An arginine projects from a short helix on the target, a bacterial protein with an AsnC/Lrp ligand-binding domain. Small and nonpolar side chains lie near it, and an exposed strand edge runs alongside.

The target sequence is: MEMREKILTFIEKNSRVDLKELAIMLGVGESAVANEMAAMEQEHIICGYHTLIDWEKTSLEKVNALIEVRVTPQRGRGFDSIAERIYNYPEVNAVYLISGGYDLLVTLEGKTLREVAQFVSDKLSPLESVLSTKTNFILKKYKDHGTIIAKPQEDERMLVS

The starting design, an 86-residue minibinder, is: SLEELLEGSNIDVEISEDENGEPSSYKLAAPSERNGGLPQSYPEISESGIEHVPSPENPFTEEEKDSVFDILEEAHEIFAERILNQ

The predicted pose of the binder on its target:
Amino acid sequence: MEMREKILTFIEKNSRVDLKELAIMLGVGESAVANEMAAMEQEHIICGYHTLIDWEKTSLEKVNALIEVRVTPQRGRGFDSIAERIYNYPEVNAVYLISGGYDLLVTLEGKTLREVAQFVSDKLSPLESVLSTKTNFILKKYKDHGTIIAKPQEDERMLVS
Amino acid sequence: SLEELLEGSNIDVEISEDENGEPSSYKLAAPSERNGGLPQSYPEISESGIEHVPSPENPFTEEEKDSVFDILEEAHEIFAERILNQ
Repeated sequence: MEMREKILTFIEKNSRVDLKELAIMLGVGESAVANEMAAMEQEHIICGYHTLIDWEKTSLEKVNALIEVRVTPQRGRGFDSIAERIYNYPEVNAVYLISGGYDLLVTLEGKTLREVAQFVSDKLSPLESVLSTKTNFILKKYKDHGTIIAKPQEDERMLVS
Repeated sequence: SLEELLEGSNIDVEISEDENGEPSSYKLAAPSERNGGLPQSYPEISESGIEHVPSPENPFTEEEKDSVFDILEEAHEIFAERILNQ
């Protein structure tokens, strides 16, 4: 396994890693790790970083929406054109081409319900190729990107010192 | 409250009920007078989320959109609470 793949495997779930510790684990210099990470960021192998937040533990009332979008086939256009139009809207968190009963999955995260509804009505539904939308709301996130978000309350009796 | 929003509504609302007489969905449409007397539903909210049939032009005025969004917000809270309290 090459150094790049070892770095990526480790930081996939440990993005706030101490570079000194990672260098020790890999048996290389700290600067070698830092340079390799910077190179991967420049090459867009590392495309970005994301923070997983449990908004239920904050005072903000936010919803996360999964919008199923069905599109009409357009002659010579495929899905890439409509997907590009959608992912360029700043409200959009993700766009996926789905093998299933609908064509695109569009996600909005950290929005109010009004913002979601307005996005659908003003920006998705008017698109010529959009046949219909169905918006589902994530009511509770149990696990996301491999991280447990909503942990069950531990039994206090088991934790007695 | 949803009841107050529905009473003061400047849009047409069609309410469906489940087997127990409880509201199960709300279909929201522009006033029938403006649509030539024919009701149109955009959007519909239930426990299954919001279904929306696209239109080239939004049928609602800006004031009517505020009513639509307010009703959707209150209805969503009710439907979400039903699911979470099961």

All structures and binding outcomes here come from computation, not experiment.

At the start, binder Ile50 and His52 pair their backbones with target Thr135 and Thr133. The binder's second helix crosses the target from Arg114, which forms salt bridges with binder Asp66 and Asp70, to Leu139. Each mutant carries swaps in the binder and is compared with the parent, the best design so far.

## H52T and A80L

Binder His52, on the pairing strand, rests against target Val120 and hydrogen-bonds to Ser125. Ala80, on the second helix, meets target Leu139. Is the binder with H52T and A80L predicted to be weaker or stronger?

Neither, so the parent stays. Thr52 keeps the backbone pairing and trades the histidine's side-chain contacts for a hydrogen bond to target Thr133. Leu80 meets the same leucine as before.

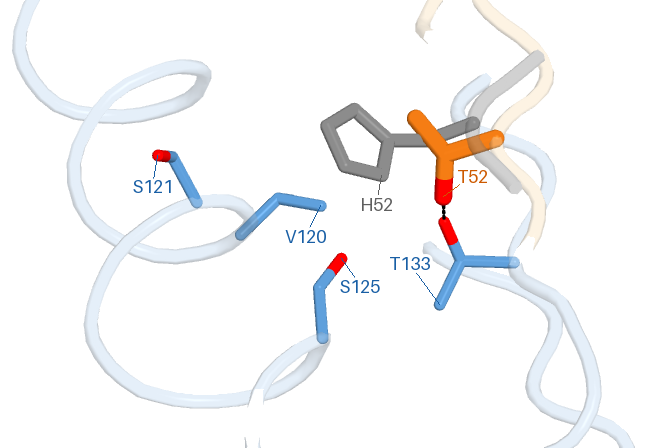
H52T is shown with the old side chain in gray, the new in orange, and target Val120, Ser121, Ser125 and Thr133 in blue. In every panel, a dashed line is a polar contact in that particular model; the description keeps to bonds found in a majority of the models.

## S48G

Binder Ser48 sits in a loop, grazing target Lys134, Thr135 and Asn136. Does S48G help or hurt predicted binding?

Neither, and the swap is dropped. The Gly48 backbone hydrogen-bonds to target Asn136, and the serine side chain seems dispensable.

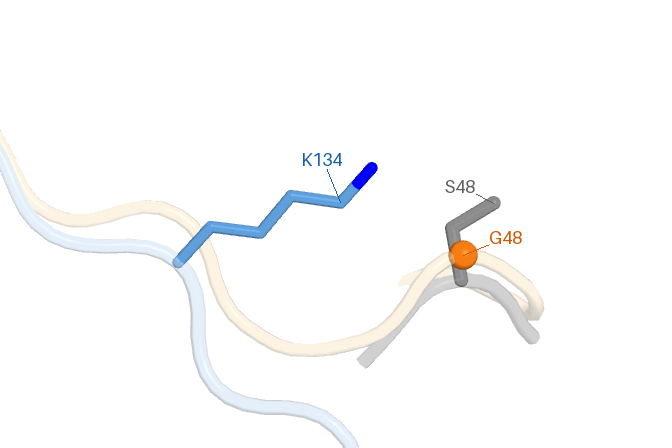
S48G is shown beside target Lys134.

## F69L and L84F

On the binder's second helix, Phe69 lies against target Arg114, Ala117 and Gln118, while Leu84 just reaches target Leu139. Do F69L and L84F improve modelled binding over the parent?

No, it declines sharply. The mutant cannot be placed reliably on the target, so there are no contacts to interpret, and neither swap can be blamed alone.

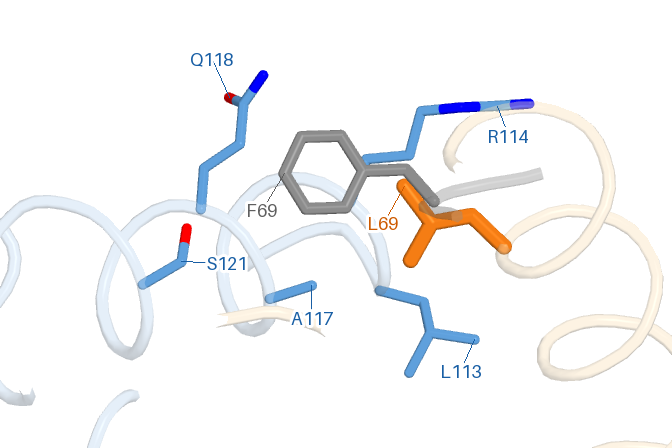
F69L is shown with target Leu113, Arg114, Ala117, Gln118 and Ser121.

## H52Y and E77P

Binder His52 touches target Val120, Ser125 and Thr133, whereas Glu77, in the second helix, has no lasting partner on the target. With H52Y and E77P, is expected binding weaker or stronger?

Stronger, and this mutant becomes the parent. Tyr52 keeps the backbone pairing and leans on target Ser125, Pro77 stays out of contact, and binder Glu73 gains packing and a salt bridge with target Arg114. The larger ring may fit better, or proline, which tends to bend helices, may reposition Glu73. The two effects cannot be separated.

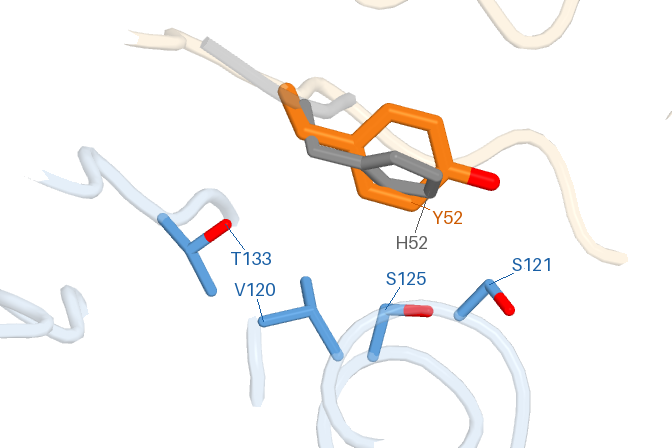
H52Y is shown with target Val120, Ser121, Ser125 and Thr133.

## S1G

Ser1 begins the binder chain and makes no sustained contact with the target. Does S1G help or hurt in the prediction?

It hurts badly, leaving no dependable bound arrangement. The contacts do not explain why.

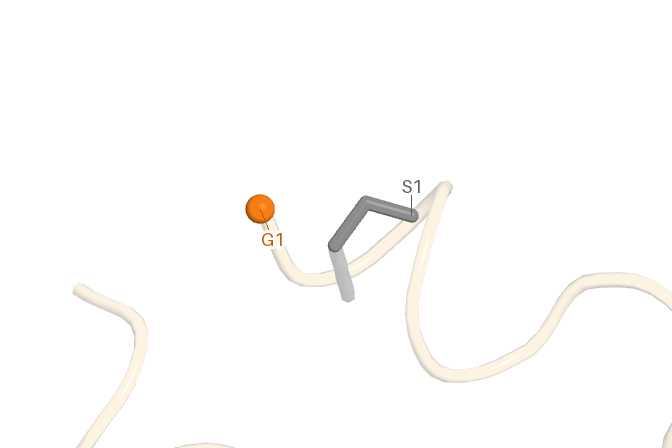
S1G is shown with the mutant laid onto the parent's pose and no target residue near enough to draw.

## E47L

Binder Glu47 lies in a loop, clear of the target. Compared with the parent, does the E47L version have better predicted binding?

No, it declines. Leu47 also stays clear, and binder Glu73 loses touch with target Leu113, which is too little to establish a cause.

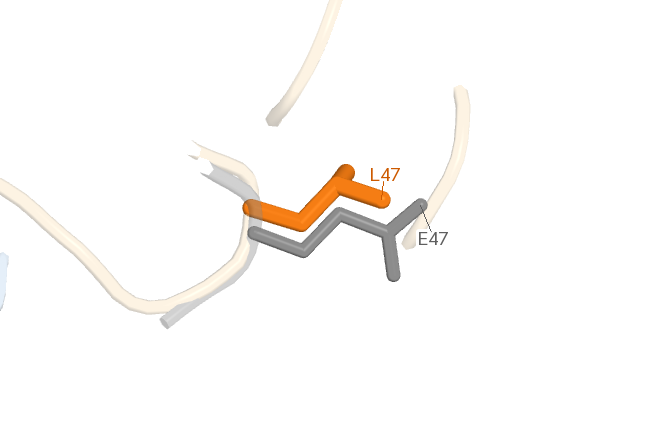
E47L is shown with no target residue close enough to include.

## P43Y

Pro43, in the binder's third strand, has no regular contact with the target. Is the binder with P43Y modelled as weaker or stronger?

Stronger, so P43Y joins H52Y and E77P in the parent. Tyr43 only brushes target Ala117 and Ser121. Binder Tyr52 now reaches target Val120, although some packing elsewhere is lost. Proline lacks the backbone NH that strands use for pairing, so its removal may matter more than the ring's arrival.

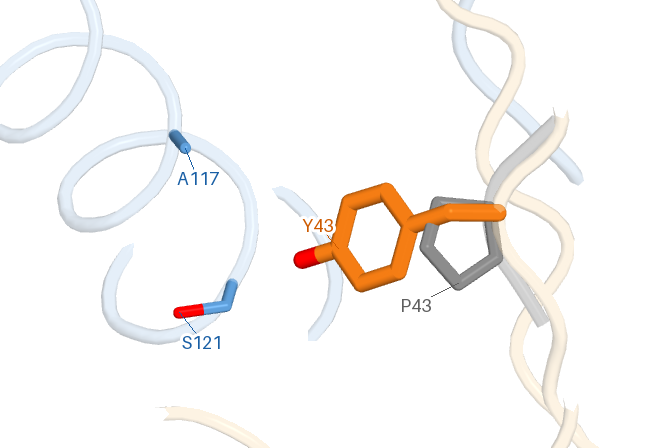
P43Y is shown near target Ala117 and Ser121.

## E73Y

Glu73, on the binder's second helix, lies along target Arg114 and forms a salt bridge with it. Does E73Y help or hurt computed binding?

It hurts greatly. Tyr73 gives up the arginine and merely skims target Glu61 and Leu113. A neutral ring apparently cannot replace the charge pair.

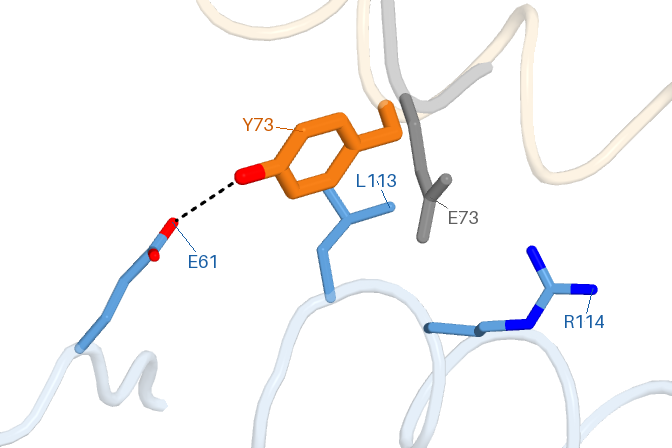
E73Y is shown with target Glu61, Leu113 and Arg114.

## E73S

The same binder glutamate, paired with target Arg114, now becomes a small polar residue. Does E73S improve on the parent's predicted binding?

No, it falls steeply. Ser73 makes only glancing contact with target Leu113 and Arg114, and binder Leu84 leaves target Leu139. Since large and small neutral residues both do poorly, glutamate's charge and reach are probably what count.

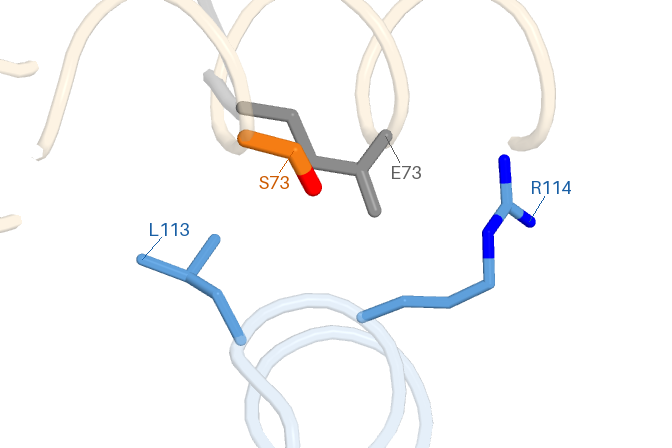
E73S is shown with target Leu113 and Arg114.

## Y43V and D66E

Binder Tyr43 grazes target Ala117 and Ser121, and Asp66, on the second helix, bridges to target Arg114. Do Y43V and D66E make expected binding weaker or stronger?

Neither, and the parent stands. Glu66 keeps the salt bridge. Val43 loses contact with the target, while binder Tyr52 and Phe69 settle against target Ser121. Both swaps are plausibly tolerated, since one preserves charge and the other supplies a good strand former.

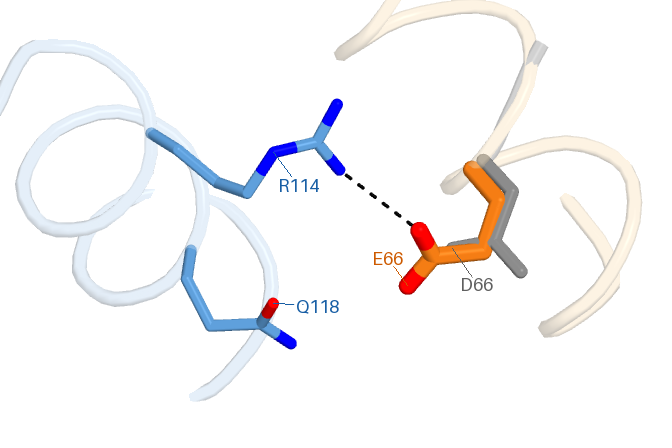
D66E is shown with target Arg114 and Gln118.

## Y43S and Y52T

Binder Tyr43 lightly touches the target helix, and Tyr52 rests on target Val120 and Ser125. Do Y43S and Y52T help or hurt modelled binding?

They hurt. Ser43 is out of contact, and Thr52 keeps target Val120 and the backbone pairing but loses Ser125. The bridge from binder Asp66 to target Arg114 also goes. Removing both rings may loosen the fit, though each swap's share is unknown.

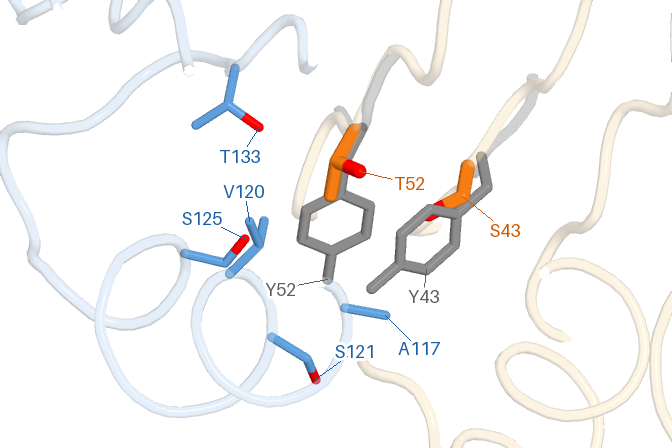
Y52T and Y43S are shown with target Ala117, Val120, Ser121, Ser125 and Thr133.

## F69V

Binder Phe69 covers Arg114, Ala117 and Gln118 on the target helix. Is the F69V version predicted to bind better than the parent?

No, far worse. Val69 reaches only Arg114, and binder Glu73 stops packing against that arginine. Valine is probably too short to span the patch, and its branched shape is also less suited to a helix.

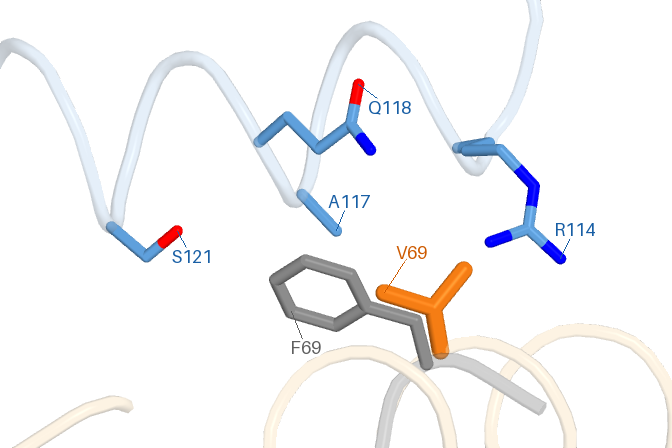
F69V is shown with target Arg114, Ala117, Gln118 and Ser121.

## E51F and F69L

Binder Glu51, on the pairing strand, skims target Thr133 and Lys134, while Phe69 sits on the target helix. Is the binder with E51F and F69L computed to be weaker or stronger?

Weaker. Phe51 lies against target Lys134 and Leu69 retains the phenylalanine's partners, but binder Asp66 loses its bridge to target Arg114. Leucine may fill the patch less well, or the charge at position 51 may be missed.

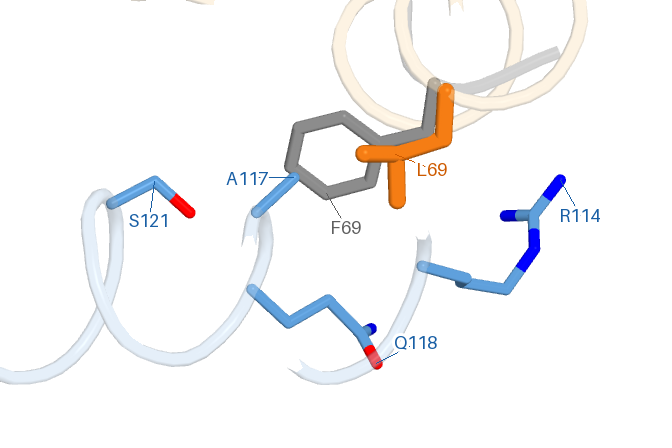
F69L is shown with target Arg114, Ala117, Gln118 and Ser121.

## E51Q

Binder Glu51, in faint contact with target Thr133 and Lys134, now loses its charge but keeps its size. Does E51Q help or hurt predicted binding?

It hurts. Gln51 hydrogen-bonds to the backbone of target Thr133, while binder Tyr52 loses its own backbone bond there. New contacts with target Ser121 do not make up the difference. Disturbed strand pairing or weaker attraction to Lys134 could be responsible.

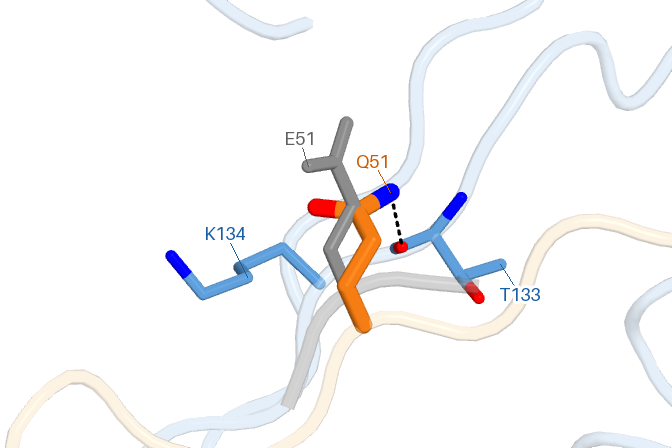
E51Q is shown with target Thr133 and Lys134.

## F69H

A smaller, polar ring replaces binder Phe69 over target Arg114, Ala117 and Gln118. Does F69H improve expected binding relative to the parent?

No, it drops a long way. His69 keeps Ala117 and Gln118 and hydrogen-bonds to target Ser121, but its packing on Arg114 is gone, as is the bridge from binder Asp66. The polar bond seems a poor trade for nonpolar coverage.

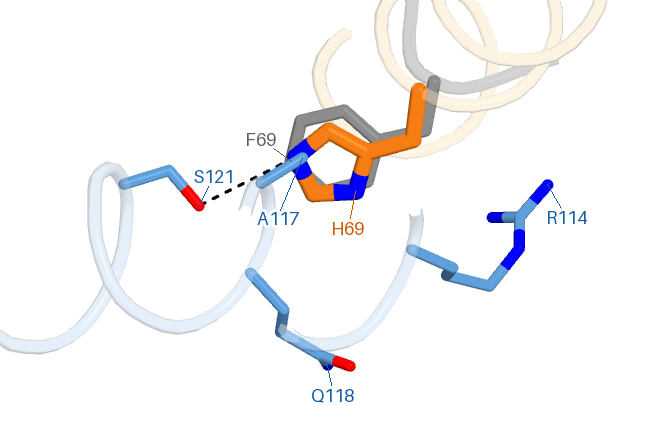
F69H is shown with target Arg114, Ala117, Gln118 and Ser121.

## Y52D and F69N

Binder Tyr52 leans on target Val120 and Ser125, and Phe69 on target Arg114, Ala117 and Gln118. With Y52D and F69N, is modelled binding weaker or stronger?

Much weaker. Asp52 adds hydrogen bonds to target Ser125 and Thr133, but Asn69 touches only Ala117. Target Arg114 also loses its bridge to binder Asp66 and its packing with Glu73. This resembles the other small residues at position 69, though Asp52 may contribute.

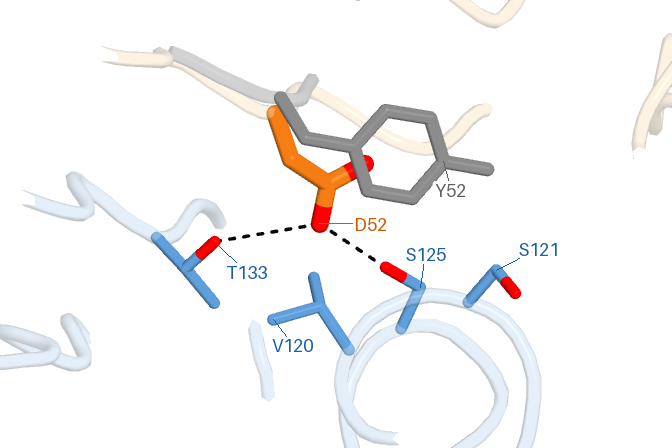
Y52D is shown with target Val120, Ser121, Ser125 and Thr133.

## F69Y

Binder Phe69 keeps the ring that lies on the target helix and gains a hydroxyl. Does F69Y help or hurt computed binding?

It hurts, even though Tyr69 retains target Arg114, Ala117 and Gln118 and adds a hydrogen bond to Ser121. The contacts show no loss, but stripping water from the hydroxyl may cost more than that bond returns.

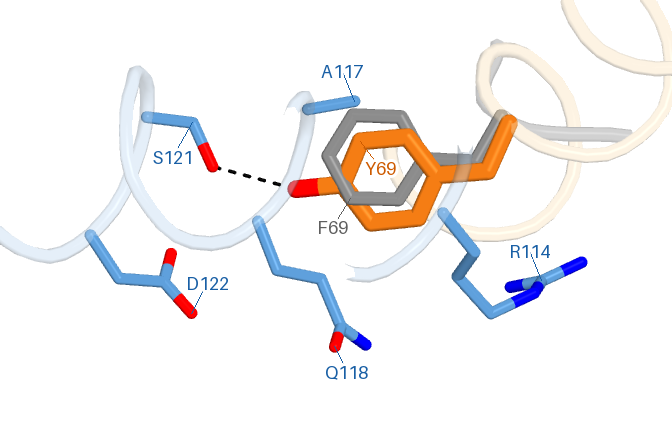
F69Y is shown with target Arg114, Ala117, Gln118, Ser121 and Asp122.

## H76F

His76, on the binder's second helix, nestles against target Leu113 and Phe137. Does the H76F version have better predicted binding than the parent?

No, it is on a par, and the swap is not kept. Phe76 holds both contacts and adds target Leu139, which suggests that either ring serves here.

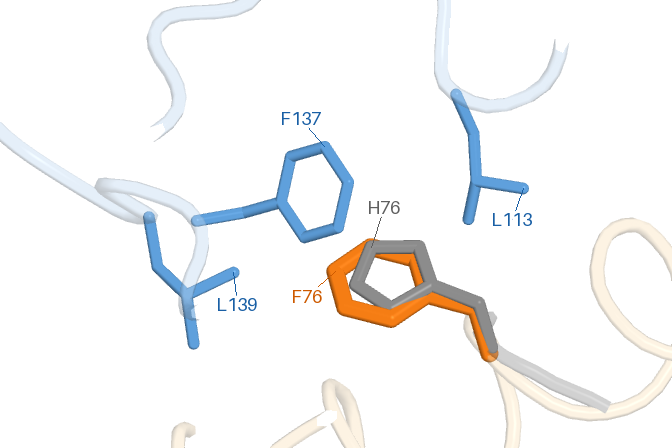
H76F is shown with target Leu113, Phe137 and Leu139.

## What the predictions favor

The best design carries P43Y, H52Y and E77P, and is predicted to bind far better than the start, with a confidently modelled interface.

Its sequence is: SLEELLEGSNIDVEISEDENGEPSSYKLAAPSERNGGLPQSYYEISESGIEYVPSPENPFTEEEKDSVFDILEEAHPIFAERILNQ

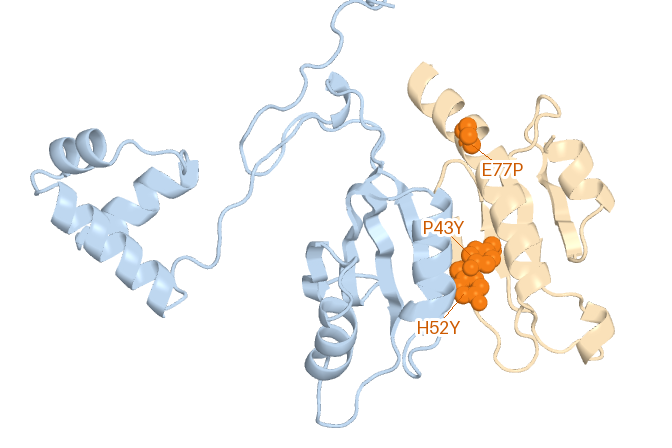
The whole final complex is shown with the target in pale blue, the binder in pale orange, and the side chains changed by P43Y, H52Y and E77P as orange spheres.

The predictions favor a binder that surrounds target Arg114 with acidic side chains at positions 66, 70 and 73, with Lys65 nearby bridging to target Asp122. Glutamate appears acceptable at 66, but both neutral replacements for Glu73 are very costly. Binder position 69 does best with phenylalanine, a large nonpolar ring. Smaller or more polar residues there are best avoided, even when they add a hydrogen bond.

Along the strand edge, the favored design pairs the backbones of binder Ile50 and Tyr52 with target Thr135 and Thr133, and keeps glutamate at 51. Tyrosine at 52 covers target Val120 and Ser125, though its benefit is not separated from that of Pro77. At binder position 43, a good strand former appears preferable to proline.

Farther along the binder helix, a ring at 76 and nonpolar residues at 80, 83 and 84 cover target Leu113, Phe137 and Leu139. Mutants with extra bulk there show no predicted gain. Positions away from the interface also call for care, since swaps at binder Ser1 and Glu47 both lower predicted binding.